The target is a ubiquitin-like domain-containing protein from Rummeliibacillus, possibly a single domain of it, and the binder is a 126-residue nanobody.

Target sequence: MNHKRVTIDFMQSGGGNYDIAISQKMTVKQLLQSLAASLHTSIDLNSVIKLPLKQKTMMPEDRFMDYSISNGELLVVYSEQDKKGES

Starting nanobody sequence: QVQLVESGGGLVQAGDSLRLSCAASGRSISNYGMGWFRQALGKEREFVAVISSSGGRTYYTDSVKGRFTISRDNAKNTVYLQMNSLKPEDTAVYYCARLELIPAGPYPIFLFVPYWGQGTQVTVSS

Folding the sequences together gives this model.
């Protein structure tokens, strides 16, 4: 399996940063669901992930393999409340 | 607090084997997954191999699968990487890391706890 090492950033919802390695076959929703369960915290599973270095946004059903994710990528999580500020 | 010291690197020829060791001190690693990562010159650090805390599950990046074997000896607080059939593209500094495996169906997530050490250089000449 070809996991990519990334930093996932929950700062928009008041959370922290985590260094993780993820399978590129995962969707955004699968990643967030697994992290919510393991970190014992509430995460909005309809959140999007912004890739600031690529200026792209991943929707919950998008897979990381479709976005050319590289090692060292930053994943910024935006919840429903954060989406209002985006437009 | 845990300290990790990598050793066993060196200069070898393509096709040779090396065995890397990662000796942990300060705390037992028996409750943690452990991994090997590498950084070639001018590249970001990449996943190589991960082993679960019990040793029952192992995971490898595709480019090393079938050539590298990760193992652990919890009694010696040590993790190993056996590297066979080495290629020039395996040239890198190799780092050991402590991590947690987060279940995610067939795609476990590796959550890193900061690793300690300066790595060990592996150089494979053609």
């Amino acid at each position: 399996m070809n996991h990519k090492r990334v930093t996932i950033d929950f700062m928009q919802s008041g959370g922290g940063n985590y260094d993780i390695a993820i399978s590129q076959k995962m969707t955004v929703k699968q990643l967030l669901q697994s992290l919510a369960a393991s970190l014992h915290t509430s995460i909005d599973l309809n959140s999007v992930i912004k890739l600031p270095l690529k200026q792209k946004t991943m929707m919950p059903e998008d897979r990381f393999m479709d976005y050319s994710i590289s090692n060292g990528e930053l994943l910024v999580v935006y919840s429903e409340q954060d989406k209002k500020g985006e437009s | 607090q845990v300290q990790l010291v990598e050793s066993g690197g060196g200069l070898v020829q393509a096709g040779d084997s090396l065995r890397l060791s990662c000796a942990a001190s300060g705390r037992s690693i028996s409750n943690y997954g452990m991994g090997w990562f590498r950084q070639a010159l001018g590249k970001e650090r990449e996943f190589v191999a991960v082993i679960s805390s019990s040793g029952g599950r192992t995971y490898y990046t595709d480019s090393v699968k079938g050539r590298f074997t990760i193992s652990r000896d919890n009694a010696k607080n040590t993790v190993y990487l056996q590297m066979n059939s080495l290629k020039p593209e395996d040239t890198a500094v190799y780092y050991c890391a402590r991590l947690e495996l987060i279940p995610a169906g067939p795609y476990p997530i590796f959550l890193f706890v900061p690793y300690w050490g300066q790595g060990t250089q592996v150089t494979v000449s053609s």

The site comprises the target's N-terminal residues, the strand from Tyr18 to Ile22, the following loop and a helix bearing Ser34 and Ser38. The nanobody's CDR3 lies along the strand and reaches the helix, while its framework and CDR2 meet the N-terminus. Numbering is sequential along each chain and follows no antibody scheme.

All structures and binding outcomes here are computed, not measured. Each variant is compared with the parent sequence, the best design at that point, from which it is made.

Tyr59Asn/Ile102Arg replaces a CDR2 tyrosine resting on the target's Met1 and a CDR3 isoleucine lying against its Ser34 and Ser38. The predicted effect on affinity is strongly detrimental. No reliable binding mode emerges; losing nonpolar packing at either position may be responsible.

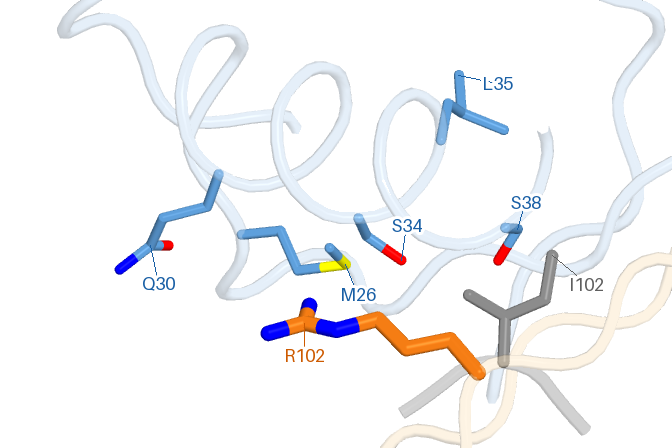
Ile102Arg near the target's Ser34, Leu35 and Ser38, with the old side chain gray, the new one orange and target residues blue. Here and below, any dashes link polar atoms that lie close in one sampled model; some don't hold up in repeat predictions, and the text doesn't count them.

Phe112Leu alters a CDR3 residue that contacts the target's Arg5, Asp19, Ile20 and Ala21 and shares a backbone hydrogen bond with Asp19. Against the parent sequence, modelled binding is far weaker. The complex becomes uncertain, suggesting that hydrophobicity alone is insufficient here.

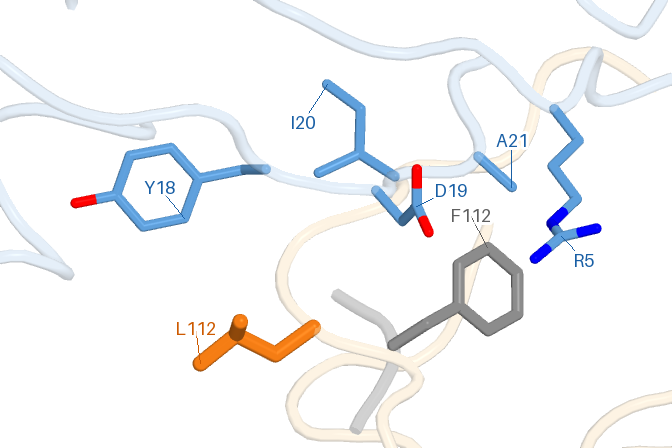
Phe112Leu, overlaid on the parent's pose, with target Arg5 and Tyr18 to Ala21.

Ile102Ser/Leu111His changes the helix contact together with a CDR3 leucine that sits against the target's Tyr18 and Ile20. The change is predicted to hurt binding severely. The nanobody cannot be placed with confidence, plausibly because two aliphatic contacts turn polar at once.

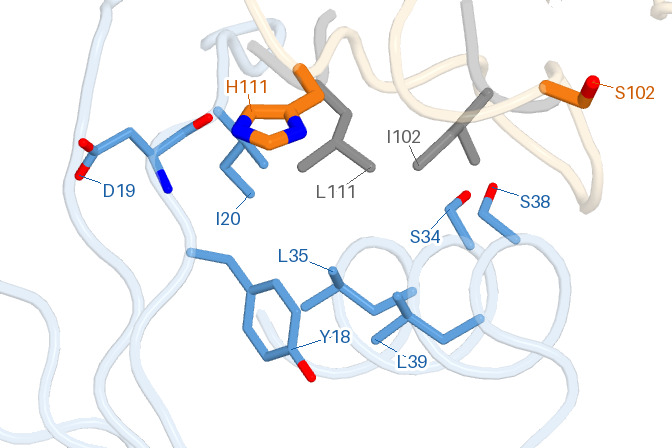
Ile102Ser/Leu111His with target Tyr18, Ile20, Ser34 and Ser38.

Ala104Ser/Tyr107Ile affects a CDR3 alanine that grazes the target's Met26 and Ser34, and a tyrosine lying on its Ser23 and Lys25. Computationally, this variant binds much less favorably than the parent sequence. Its contacts are unresolved, though isoleucine may cover the target's loop less well than a broad ring.

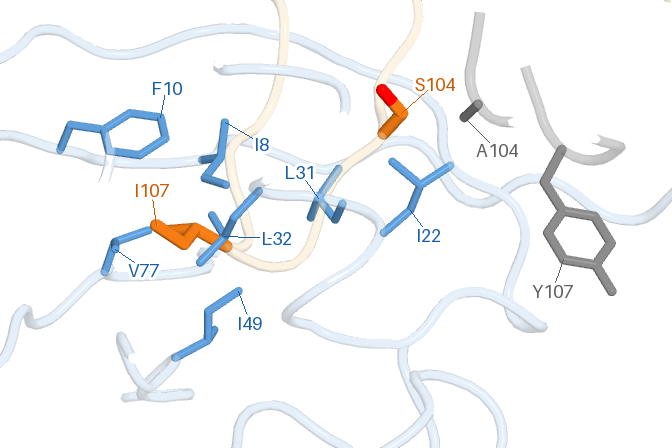
Ala104Ser/Tyr107Ile, overlaid on the parent's pose, with target residues including Ile22, Leu31 and Leu32.

Tyr107Pro/Pro108Val replaces the same tyrosine and its neighbor, whose backbone hydrogen-bonds to the target's His3. In the model, the pair seems highly unfavorable to binding. No dependable pose results, and shifting the proline by one position may distort CDR3.

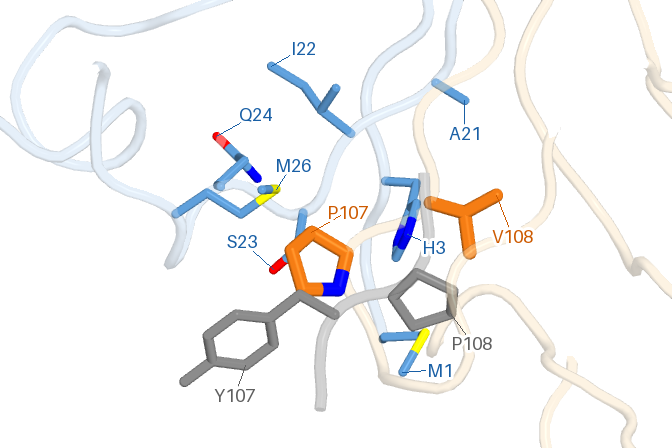
Tyr107Pro/Pro108Val, overlaid on the parent's pose, with target His3, Ser23 and Met26.

Leu101Ile/Pro106Asp changes a CDR3 leucine with no persistent target contact and a proline that only brushes the target's Met1. The expected effect on affinity is beneficial, and the variant becomes the parent sequence. Neither new residue adds a contact, but the binder's Thr61 now hydrogen-bonds to the backbone of Met1, and its Pro108 settles against that residue. The benefit may therefore be indirect, arising from loop shape, and cannot be assigned to either substitution alone.

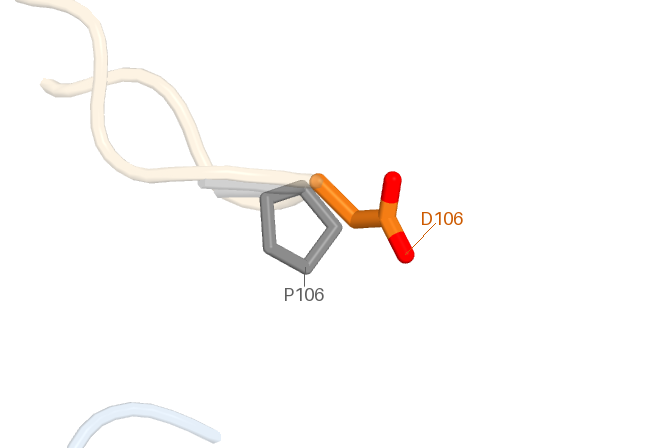
Pro106Asp, with no target residue near enough to be drawn.

Ile102Ser/Phe110Ser alters the helix contact and a CDR3 phenylalanine that rests on the target's His3 and Ala21, pairing with the backbone of the latter. Relative to the parent sequence, predicted binding is far weaker. No clear arrangement is found, probably because two serines cannot fill the space left by large nonpolar groups.

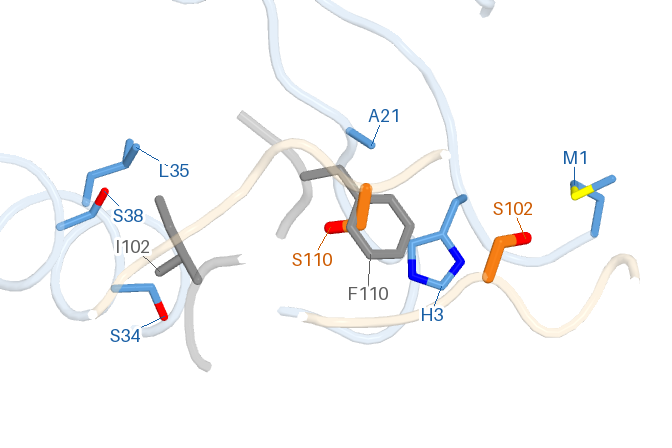
Ile102Ser/Phe110Ser with target His3, Ala21, Ser34 and Ser38.

Tyr59Ala/Tyr107Arg replaces the ring on the target's Met1 and the ring that now spans its Ser23, Lys25 and Met26. The change greatly hurts computed binding. The pose is uncertain; lost aromatic packing could contribute, as could a positive charge near Lys25.

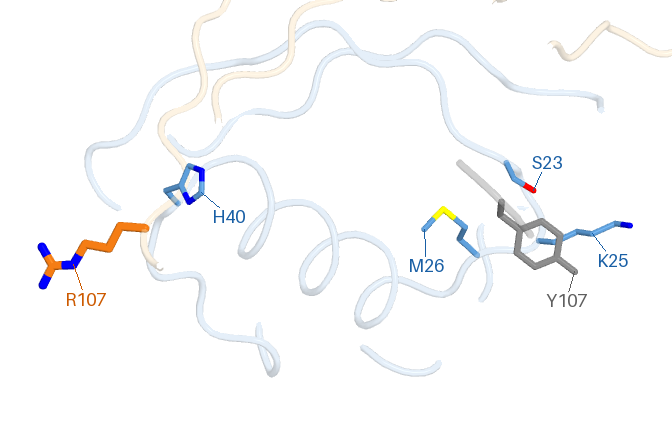
Tyr107Arg, overlaid on the parent's pose, with target Ser23, Lys25 and Met26.

Leu111Met exchanges the side chain lying on the target's Tyr18 and Ile20. Computationally, the variant binds comparably to the parent sequence, which is retained. Methionine keeps both contacts and also reaches the target's Leu39, so a flexible hydrophobic chain appears acceptable, although the extra reach brings no evident gain.

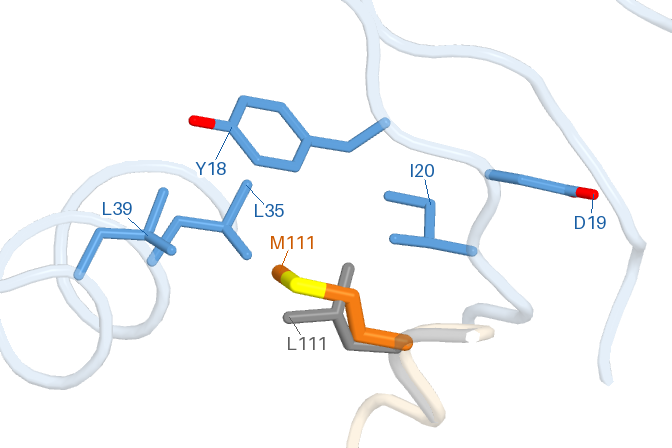
Leu111Met with target Tyr18, Ile20 and Leu39.

Phe110Met/Leu111Ile changes adjacent residues, the first touching the target's His3 and Ala21 and the second its Tyr18 and Ile20. Placed in the parent sequence, the pair seems very unfavorable to modelled binding. No trustworthy complex forms even though both residues remain hydrophobic, which suggests that shape matters along this strand.

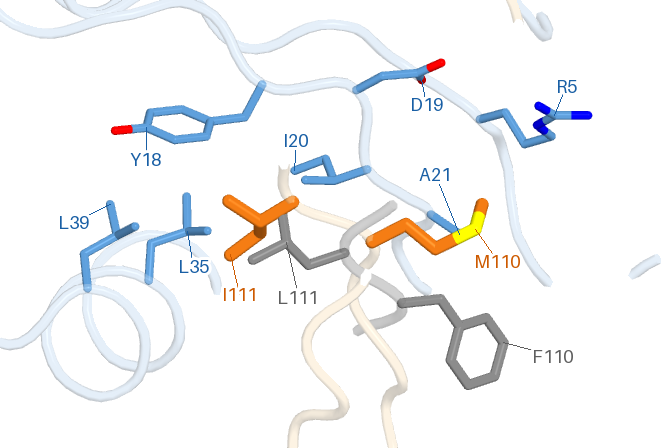
Phe110Met/Leu111Ile with target Tyr18 to Ala21, Leu35 and Leu39.

Tyr59Pro/Tyr107Asn substitutes the tyrosines on the target's Met1 and on its loop around Lys25. The predicted effect on affinity is sharply detrimental. The interface cannot be defined. Both rings are gone, and proline may additionally disturb the nanobody's backbone at the end of CDR2.

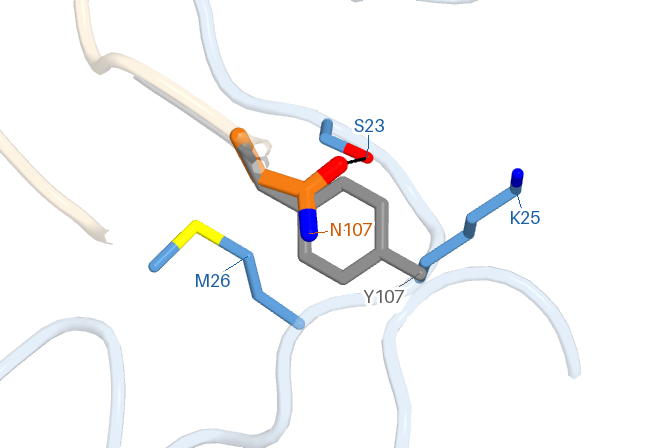
Tyr107Asn with target Ser23, Lys25 and Met26.

Ile102Leu/Gly105Ser alters the isoleucine on the target's Ser34 and Ser38 and a CDR3 glycine without lasting target contact. Compared with the parent sequence, expected binding is weaker. Leu102 retains only Ser38. The binder's Phe47 and Thr61 lose contacts with target Met1, and its Ile109 leaves target Leu35, despite new packing on the target's His3 and Arg5. Leucine may fit the helix less well, or serine may restrict a turn that glycine permits.

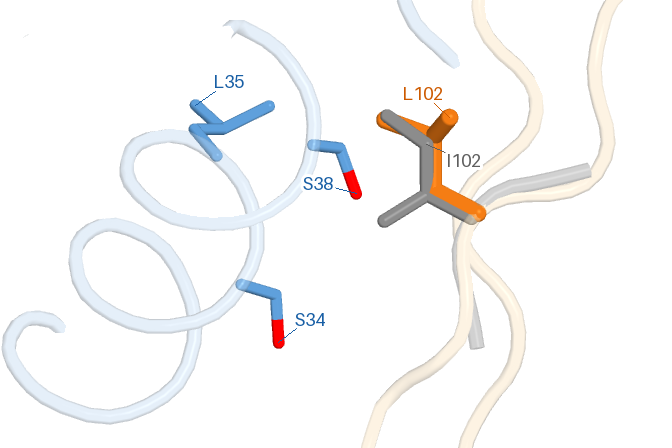
Ile102Leu with target Ser34, Leu35 and Ser38.

Glu100Lys/Pro103Glu replaces a CDR3 glutamate that makes no stable target contact and a proline that skims the target's Ser34 and Ser38. The change is predicted to help binding, and both substitutions are carried forward. Neither new residue engages the target steadily in this model. The binder's Pro108 gains packing on target His3, while its Ile109 loses target Leu35. These contacts do not explain the improvement.

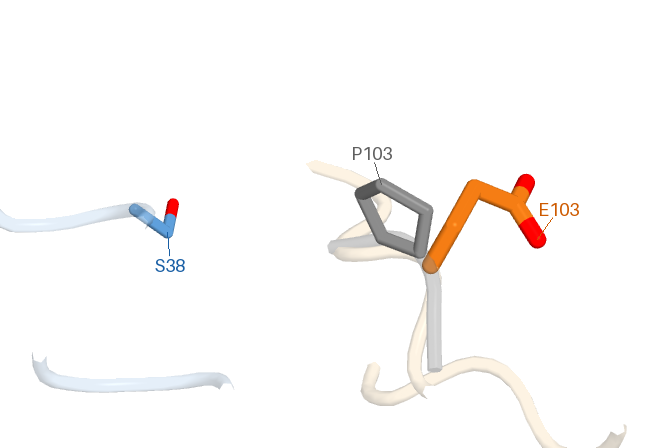
Pro103Glu with target Ser38.

Ile102Tyr/Phe110Asp changes the residues facing the target's helix serines and its His3 and Ala21, respectively. Computationally, the variant binds far less favorably than the parent sequence. It has no well-defined pose. Burying a carboxylate beside Ala21 is probably costly, and tyrosine may crowd the helix.

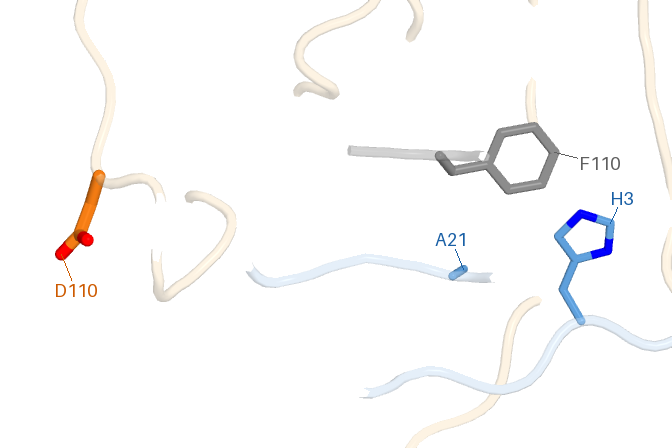
Phe110Asp, overlaid on the parent's pose, with target His3 and Ala21.

Phe112Ile replaces the ring that contacts the target's Arg5 and Asp19 to Ala21. The substitution appears favorable to predicted binding and joins the parent sequence. Ile112 gives up Ile20 and Ala21 but keeps Arg5, Asp19 and the backbone hydrogen bond. In the binder's framework, Phe37 now meets Arg5 and the backbone of Arg45 hydrogen-bonds to it, while Thr61 loses a bond to target Asn2. Unlike leucine, isoleucine is β-branched, so it may support strand pairing while letting the framework approach, although leucine was tested in an earlier parent.

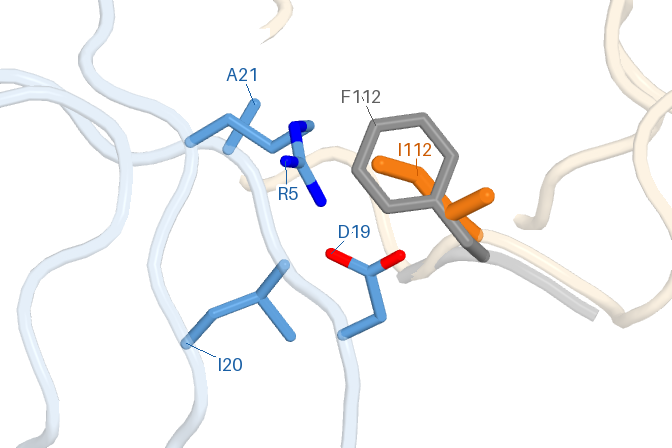
Phe112Ile with target Arg5, Asp19, Ile20 and Ala21.

Phe110Leu exchanges the ring lying on the target's His3 and Ala21. Against the parent sequence, computed binding is weaker. Leucine preserves both contacts and the backbone pairing, but the binder's Ile109 loses target Ile20, and hydrogen bonding shifts partly from the target's Met1 to Asn2. The larger, flat ring may be better at holding the neighboring residues in place.

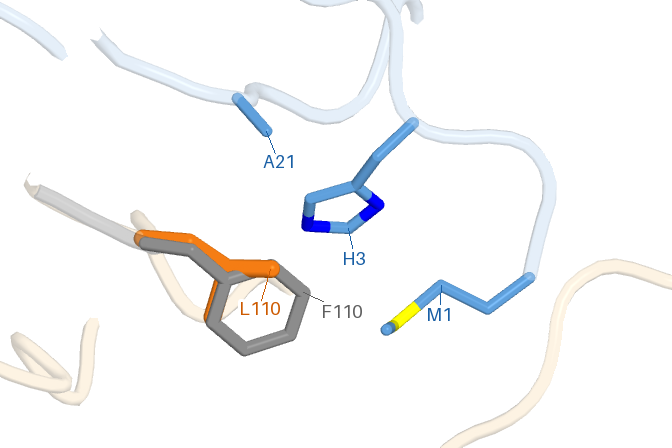
Phe110Leu with target Met1, His3 and Ala21.

Ile112Thr alters the residue that touches the target's Arg5 and pairs with its Asp19. The change is expected to hurt binding greatly. No reliable complex is obtained. Since threonine is also β-branched, the position seems to need nonpolar bulk as well as a suitable shape.

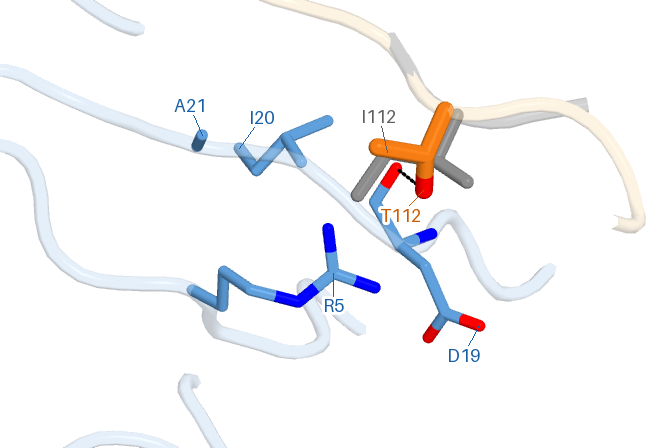
Ile112Thr with target Arg5, Asp19, Ile20 and Ala21.

Phe110Met/Ile112Leu changes both strand-pairing residues, one on the target's His3 and Ala21, the other on its Arg5 and Asp19. Computationally, this variant binds much less well than the parent sequence. Both backbone bonds persist and Met110 keeps the ring's partners, but Leu112 trades target Arg5 for Ile20. The binder's Ile109 loses Ile20, and its Thr61 and Asp62 each lose a hydrogen bond to target Met1. Backbone pairing thus seems insufficient without well-fitted side chains.

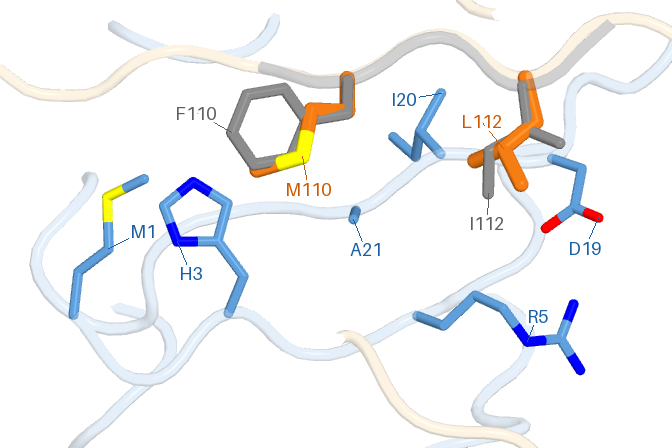
Phe110Met/Ile112Leu with target His3, Arg5 and Asp19 to Ala21.

Phe110Pro/Ile112Ala replaces the same two residues, paired with the target's Ala21 and Asp19. In the prediction, the combination seems strongly unfavorable to binding. The nanobody's placement is uncertain, plausibly because proline lacks the amide hydrogen used in strand pairing and alanine offers little packing surface.

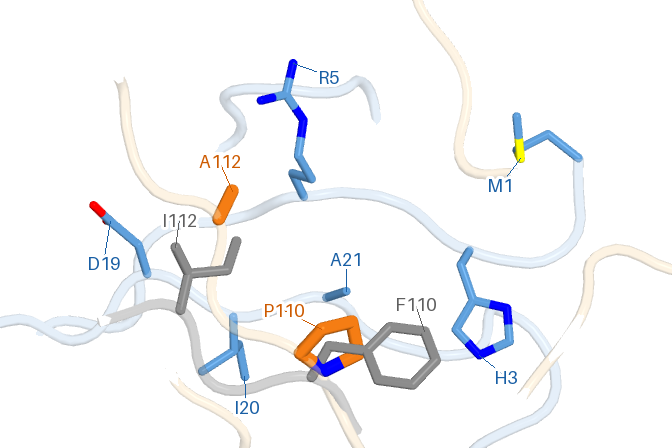
Phe110Pro/Ile112Ala with target His3, Arg5 and Asp19 to Ala21.

The best design overall carries Glu100Lys/Leu101Ile/Pro103Glu/Pro106Asp/Phe112Ile and is predicted to bind far better than the starting nanobody. Its confidently modelled interface also shows the binder's Lys100 hydrogen-bonding to target Ser38 and its Trp116 lying against target Arg5.

Final nanobody sequence: QVQLVESGGGLVQAGDSLRLSCAASGRSISNYGMGWFRQALGKEREFVAVISSSGGRTYYTDSVKGRFTISRDNAKNTVYLQMNSLKPEDTAVYYCARLKIIEAGDYPIFLIVPYWGQGTQVTVSS

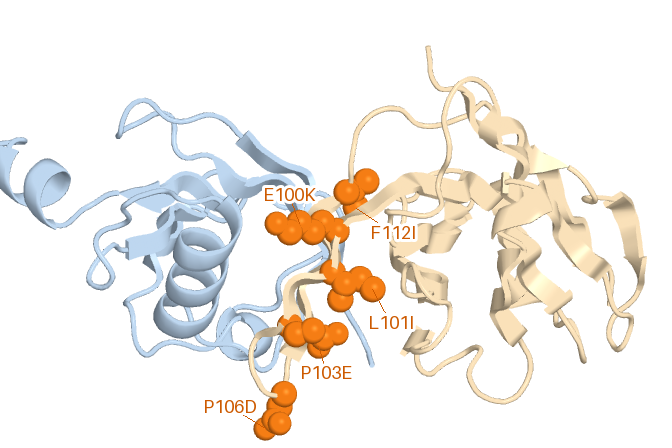
The whole final complex, with the target pale blue, the binder pale orange and side chains that differ from the start as orange spheres.

The predictions favor a binder whose CDR3 residues 109 to 112 form a hydrophobic stretch along the target's strand, with backbone hydrogen bonds to its Asp19 and Ala21. Ile109, never varied, lies between that strand and the helix. Position 110 does best with phenylalanine, 111 accepts leucine or methionine, and 112 does best with isoleucine, alongside framework residues gathered around the target's Arg5. On the flanks, the models support keeping the binder's Ile102 on the helix, Tyr107 on the loop and Tyr59 at the N-terminus, although these were only changed in pairs. Framework residues 60 to 62 add hydrogen bonds to that terminus.

The predictions disfavor small, polar, charged or proline replacements at the packing positions, and even leucine at 110 or 112. New charges are best accommodated at lightly engaged CDR3 positions such as 100, 103 and 106.